The target was a hemerythrin-like domain-containing protein from Bacilli.

Target sequence: MSGPSLRRADSHSLIHEAALEEARELTELLERSLCRGERDKAQGIAWIAVEHWESRTLQHAQSEEEGLYLEAVELKPQLRDVITALTRDHNLMRELAAEIKERLERGEMDEQVLQRFQALILIDQIHNRDEEEMVEKELEERRHGAVSGPKVDGPAAG

Starting minibinder sequence: MPRADNFNRADLEELAEIFLKFYRVLVNLYGEPPALRRARERLLKGAREGDAETAVEAYSEGRRLIFQ

Predicted starting complex, target first:
């Protein structure tokens, strides 16, 4: 384990990237199986992938909304619009994951399911970039601002 | 519940490798919690033995543990 401050910032970003990379690899495996006409295998991979997104979407997003996002707005109220946008990303991901699951429960495993997994990946990419750039940058500016000694060295943006 | 019976041993080994990439990130950051270690062990055992049900269940359990 590394030092607390650097380890925390690195941990959040590294976990986000690792979860996204796993989603990419599962989706590539899914696409390969569909291209080979291995529909039953593709369905099994899709169930694993949607459970990956549900774990990440439901648990991690809720933790951010209840912790990091509230703390960011408390420290810097002008971040409220940014945090609303980031929460919207989570809601889109929840909706896509739920729709994938509904399709799989009906026995559907086709290009439409694959497309939705690809959309999740793209949304998560943009979301993670925006979270880092818009929340982390603003919290860093508060730490180094001329006005005060802020409490901003707590949660890091992912 | 996810269907596991569509995976042969090679498929399970590939799934295990996918899981292990994220697992290694977690272990490097936080160490290896006992429950997560047990899930990894069940996943690898299931993959080696071609026991798809055990492997897929262990994969899912490991994922839930990582994000809790």
């Amino acid at each position: 384990m590394s030092g607390p401050s650097l380890r925390r910032a690195d941990s959040h970003s590294l976990i986000h990237e690792a979860a996204l990379e796993e989603a990419r690899e599962l989706t590539e495996l899914l696409e390969r199986s569909l291209c080979r006409g291995e529909r039953d295998k593709a369905q099994g991979i899709a169930w694993i992938a949607v459970e990956h997104w549900e774990s990440r979407t439901l648990q991690h997003a809720q933790s951010e909304e209840e912790g990091l996002y509230l703390e960011a707005v408390e420290l810097k109220p002008q971040l409220r619009d940014v945090i609303t946008a980031l929460t919207r990303d989570h809601n889109l991901m929840r909706e896509l994951a739920a729709e994938i699951k509904e399709r799989l429960e009906r026995g559907e495993m086709d290009e439409q399911v694959l497309q939705r997994f690809q959309a999740l990946i793209l949304i998560d990419q943009i979301h993670n970039r925006d979270e880092e750039e818009m929340v982390e940058k603003e919290l860093e500016e508060r730490r180094h601002g001329a006005v005060s000694g802020p409490k901003v060295d707590g949660p890091a943006a992912g | 519940m996810p269907r596991a019976d569509n995976f042969n041993r090679a498929d399970l080994e590939e799934l295990a490798e996918i899981f292990l990439k994220f697992y290694r990130v977690l272990v490097n950051l936080y160490g290896e919690p006992p429950a997560l270690r047990r899930a990894r062990e069940r996943l690898l055992k299931g993959a080696r033995e071609g026991d798809a049900e055990t492997a897929v269940e262990a994969y899912s359990e490991g994922r839930r543990l990582i994000f809790q």

All structures and effects on binding were predicted computationally, and none was measured.

For binding to the target, K21Q/L29D was predicted to be severely harmful. In helix 1 of the starting binder, K21 formed a salt bridge with target E25, and L29 lay against target L14 and I15. The variant could not be placed reliably on the target. Losing the ion pair or putting a carboxylate beside nonpolar residues could each have been responsible. The starting design remained the parent.

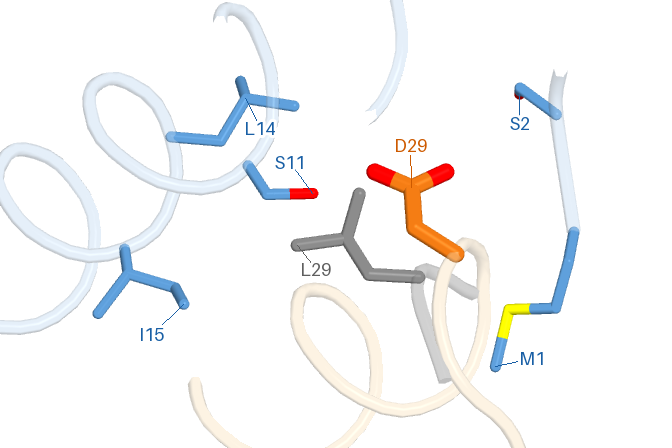
L29D laid onto the parent's pose near target S11, L14 and I15, with the old side chain gray, the new one orange and target residues blue. Only one of the repeated predictions is pictured each time, with dashes for its possible hydrogen bonds; the text follows the consensus of the predictions, so the two can differ.

Carrying N6V/F22P, the binder was predicted to bind far better than the parent. Loop residue 6 gave up a hydrogen bond to the backbone of target D40 but, as valine, touched both D40 and K41. In helix 1, P22 kept the contact with target A18 and added E22. These modest changes did not readily explain so large a gain, and neither substitution was tested alone. The variant became the parent.

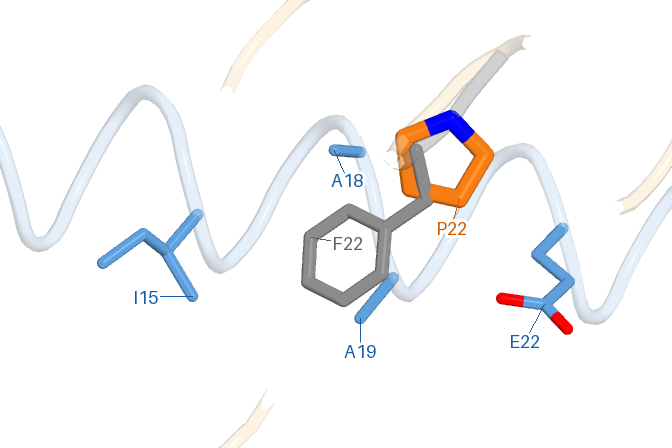
F22P with target I15, A18, A19 and E22.

Introduced into this binder, E14I/I18Q was a major setback for predicted binding and was dropped. In the parent's helix 1, E14 paired with target R32 and touched target L29, while I18 rested on target E25 and L26. No reliable pose emerged for the variant, possibly because it lacked the salt bridge, the nonpolar surface of I18, or both.

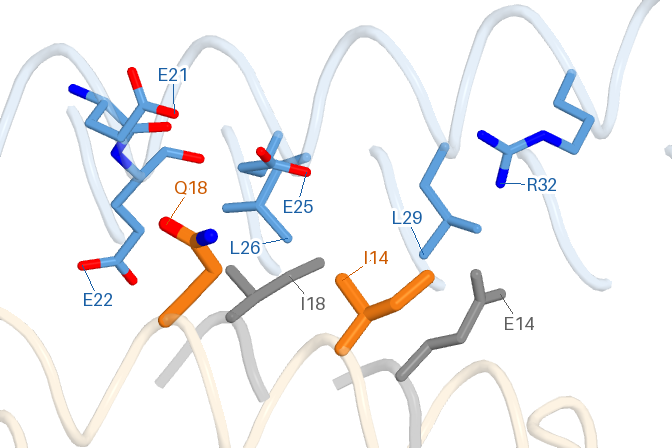
E14I and I18Q with target E25, L26, L29 and R32.

There was reason to expect that V25I made binding neither stronger nor weaker. Neither valine nor isoleucine at this helix 1 position contacted the target consistently, so the extra carbon apparently had little to engage. The parent was kept.

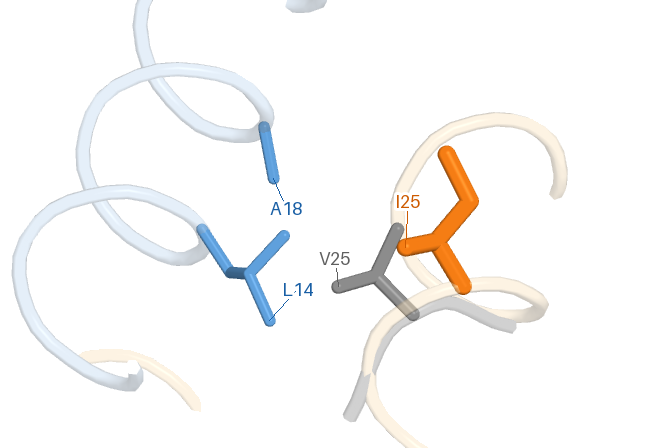
V25I with target L14 and A18.

Grafting V6E/K21Y onto the parent greatly loosened its modelled grip on the target. Binder V6 had touched target D40 and K41, and binder K21 had paired with target E25. The variant adopted a different pose, with E6 near target R7, S11 and the like-charged D10, and Y21 against target I48, E51, H52 and R56. The move suggested that one or both original side chains helped set the binder's orientation. Both were retained.

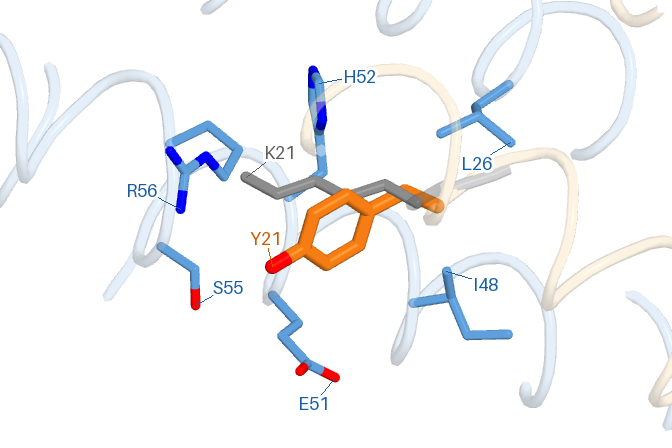
K21Y with target I48, E51, H52 and R56, the parent laid onto the new pose.

For computed binding, L15A/F67L was very damaging and was discarded. Binder L15, in helix 1, had met target I48, and F67, in helix 3, had covered target I15, A19, H52 and R56. The variant had no dependable pose, but smaller side chains may have left either site underfilled.

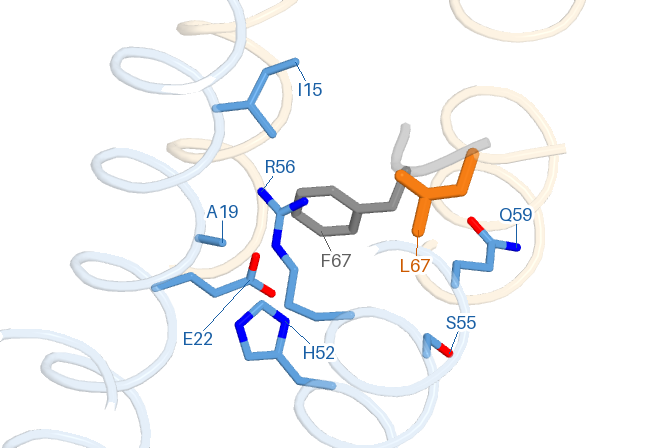
F67L laid onto the parent's pose near target I15, A19, H52 and R56.

With R3Y/F67Y, the binder was expected to bind better than the parent. Loop residue R3 had made no consistent contact, whereas Y3 lay against target G44, W47 and I48 and hydrogen-bonded to target E51. Binder P2 lost its contact with W47. At the other end of the binder, Y67 kept target A19 and H52 but not I15 or R56. The new aromatic packing at position 3 was the likelier source of the gain, although it was not isolated. Both substitutions were carried forward.

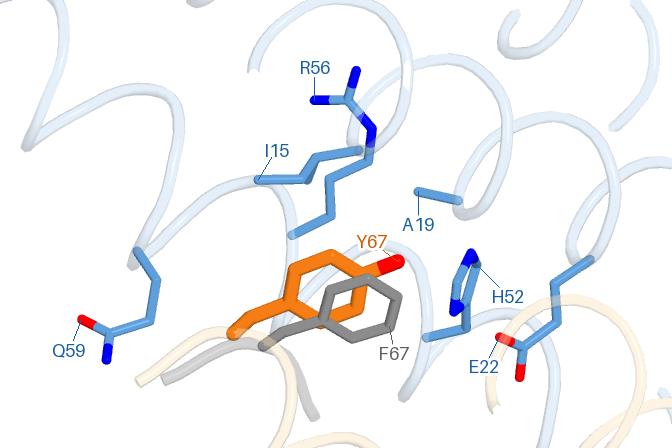
F67Y with target I15, A19, E22, H52 and R56.

In this new parent, R63E was an improvement for predicted binding. The helix 3 residue traded a salt bridge with target E22 for a hydrogen bond to target H52, leaving its negative charge near E22. Contacts also shifted along helix 1. Binder V25 gained target L14 and A18, and K21 gained packing against target E25 while losing a salt bridge to target E21. Binder I18 and P22 lost target L29 and A18, respectively. The new hydrogen bond and the repacking may together have outweighed the charge repulsion. E63 was adopted.

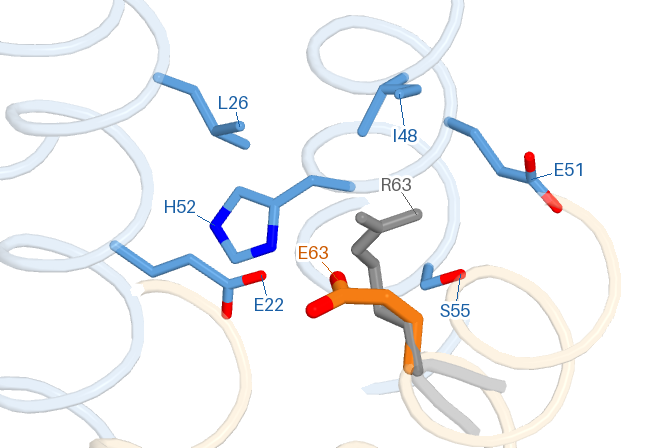
R63E with target E22, E51, H52 and S55.

E57R was expected to make binding neither tighter nor looser. This helix 3 position had no persistent target contact with either side chain, which probably explained why it tolerated charge reversal. The parent was unchanged.

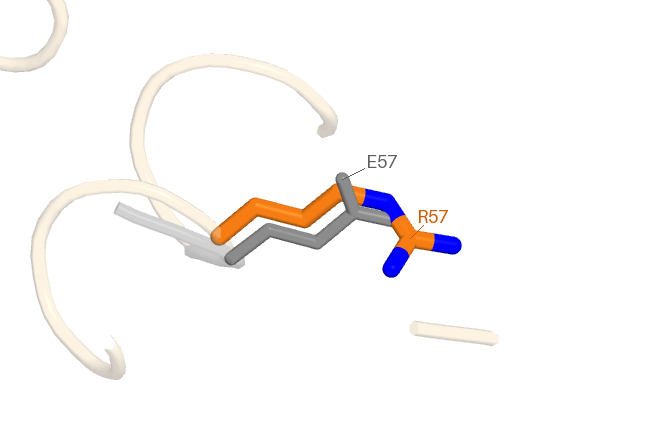
E57R, with no target residue close enough to be drawn.

Adding I18H/Y67S to the parent sharply weakened its predicted hold on the target. Binder H18 hydrogen-bonded to target E25 and touched target L29, but lacked the contact that I18 made with target L26. Binder Y67, which in this parent met target I15, A19 and H52 and hydrogen-bonded to E22, gave way to a serine that bonded only to the backbone of target S55. New polar contacts seemed a poor exchange for the lost packing, and the variant was set aside.

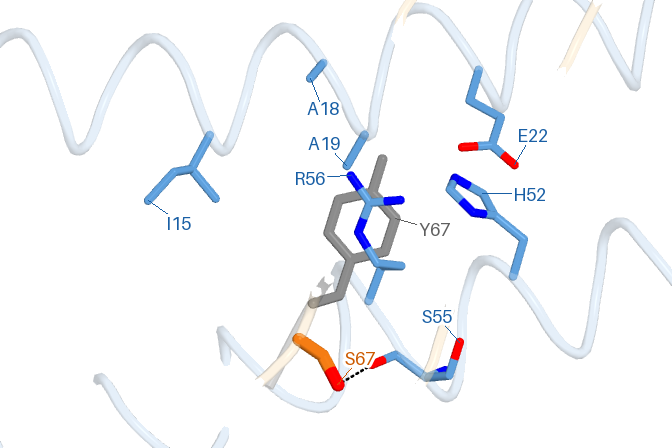
Y67S with target I15, A19, E22, H52 and S55.

For modelled binding, E14K/Y67W was inconsequential, and the parent was kept. Binder K14 still touched target L29 but lost the salt bridge with target R32. Binder W67 gave up the hydrogen bond to target E22 and spread over target I15, A18, A19, H52, S55 and R56. Either both polar interactions were dispensable or the larger ring offset their loss.

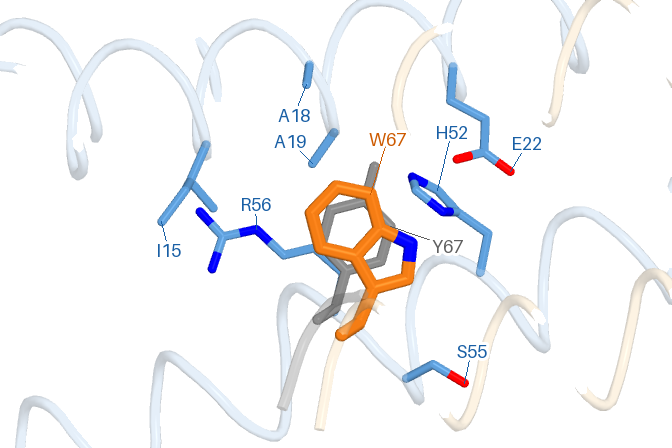
Y67W with target I15, A18, A19, H52, S55 and R56.

Carrying L15M/L29Q, the binder was predicted to bind worse than the parent. M15 preserved the contact with target I48, whereas binder Q29 kept target L14 but lost S11 and I15. Nearby, binder L26 gained target L14, I15 and A18, and V25 lost A18. As with the variant containing L29D, a polar residue facing this nonpolar patch was a plausible cause, although methionine could also have contributed. Both leucines were retained.

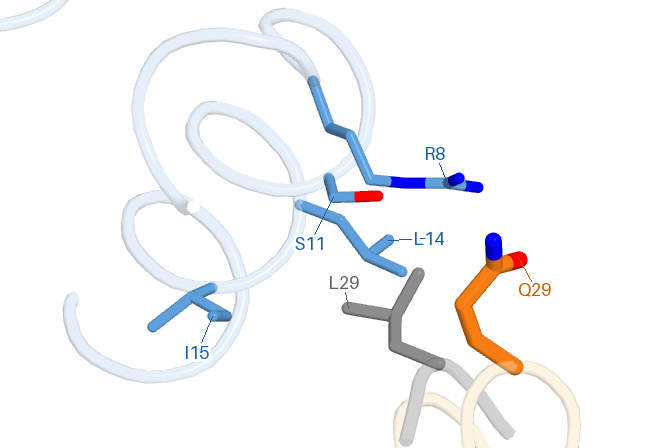
L29Q with target R8, S11, L14 and I15.

Introduced into the parent, Y30H/R64Q was a neutral change for computed binding and was not adopted. Binder Y30 had only grazed target S11, and H30 touched target P4 instead. In helix 3, R64 had no stable contact and Q64 merely brushed target S55. Both positions appeared peripheral.

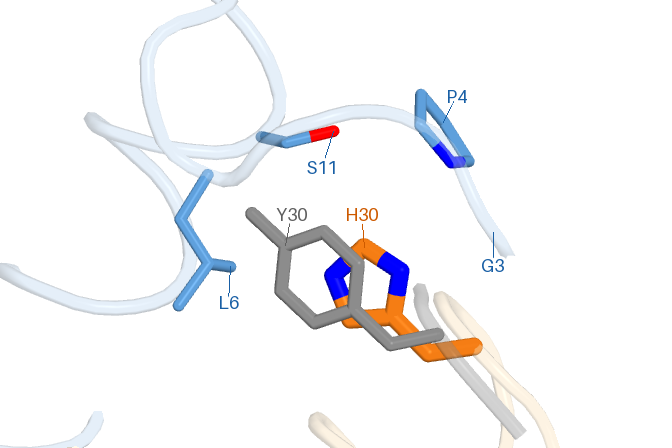
Y30H with target G3, P4, L6 and S11.

There was reason to expect that E14Q/Y30R left binding about as strong as before, and the parent stood. Binder Q14 kept the contact with target L29 without the salt bridge to R32, while binder R30 made no lasting contact. Together with E14K/Y67W, this suggested that the salt bridge was dispensable and that I18Q was the likelier cause of the loss with E14I/I18Q.

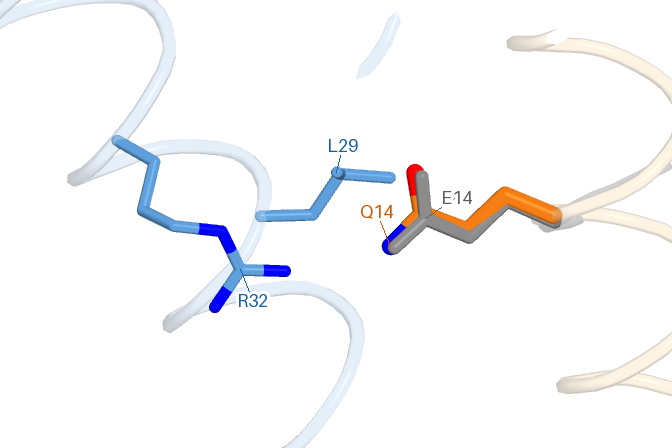
E14Q with target L29 and R32.

Grafting L15A/S60E onto the parent drastically loosened its predicted grip, and no trustworthy pose was obtained. Binder L15 had contacted target I48, and S60, in helix 3, had hydrogen-bonded to target E51, which a glutamate might repel. Both variants containing L15A fared very poorly, suggesting a need for bulk at that position, although each carried a second substitution. The parent was retained.

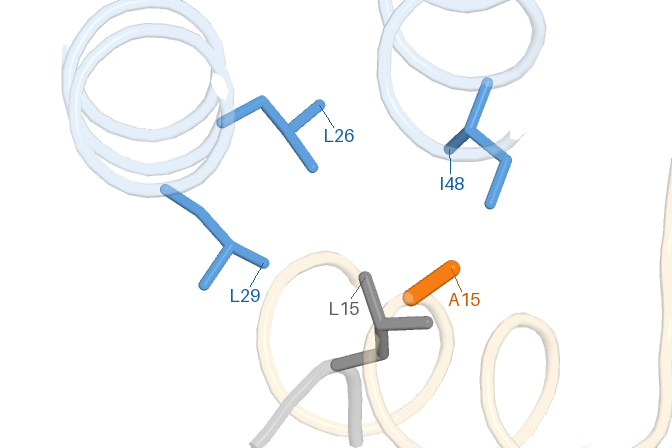
L15A with target L26, L29 and I48.

For binding to the target, V6I/Y59R was predicted to make little difference. In helix 3, R59 replaced the tyrosine's hydrogen bond to target E22 with salt bridges to E22 and E51, and still touched target I48. Binder I6 kept target K41 but lost D40. The pose shifted, giving binder I18 and P22 new contacts while separating Y3 from target G44 and W47. Gains and losses may have cancelled, and the variant was not carried forward.

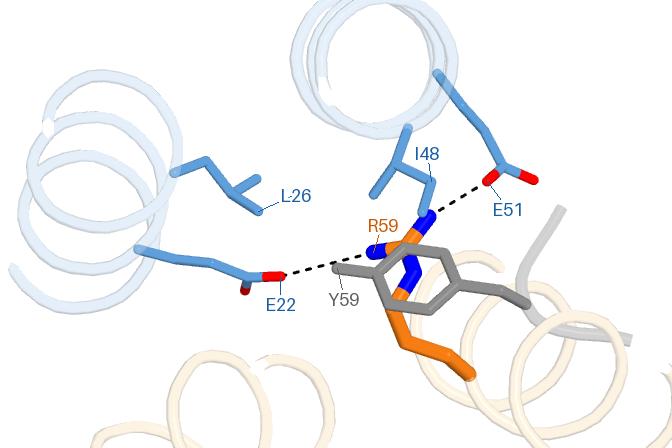
Y59R with target E22, L26, I48 and E51.

The best design overall carried R3Y/N6V/F22P/R63E/F67Y. Its interface was modelled with confidence, and it was predicted to bind far better than the starting design.

Final sequence: MPYADVFNRADLEELAEIFLKPYRVLVNLYGEPPALRRARERLLKGAREGDAETAVEAYSEGERLIYQ

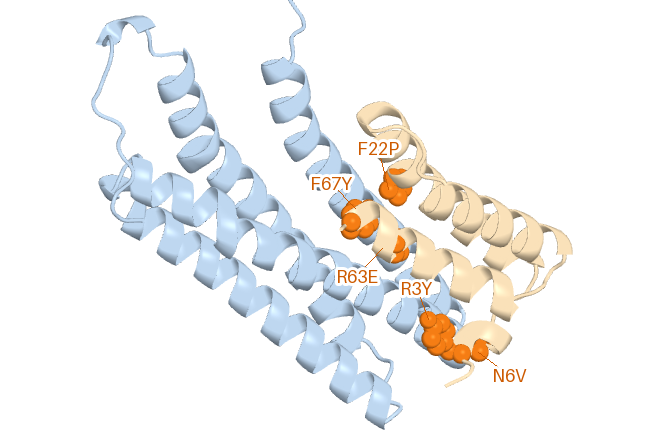
The final complex, with the target pale blue, the binder pale orange and side chains that differ from the start as orange spheres.

Taken together, the predictions favored nonpolar coverage of the target's helices. Binder Y3, F7, L15 and Y59 surrounded target I48, binder I18 met target E25 and L26, and binder V25 and L29 covered the patch formed by target L14, I15 and A18. An aromatic ring appeared to suit binder position 67, facing target A19 and H52, and V6 and P22 were favored as a pair. The preferred design also kept salt bridges from binder D11 to target K41 and from K21 to target E25, and a hydrogen bond from S60 to target E51, though none was tested in isolation. At binder position 63, a glutamate bonding to target H52 was favored over arginine.

Binder positions 14, 30, 57 and 64 tolerated other polar or charged residues, and position 59 accepted arginine alongside V6I. The predictions argued against polar residues at binder positions 18 and 29, alanine at 15, loss of the ring at 67, replacement of K21, and glutamate at 6 or 60, with the caveat that each of these was tested only alongside another substitution.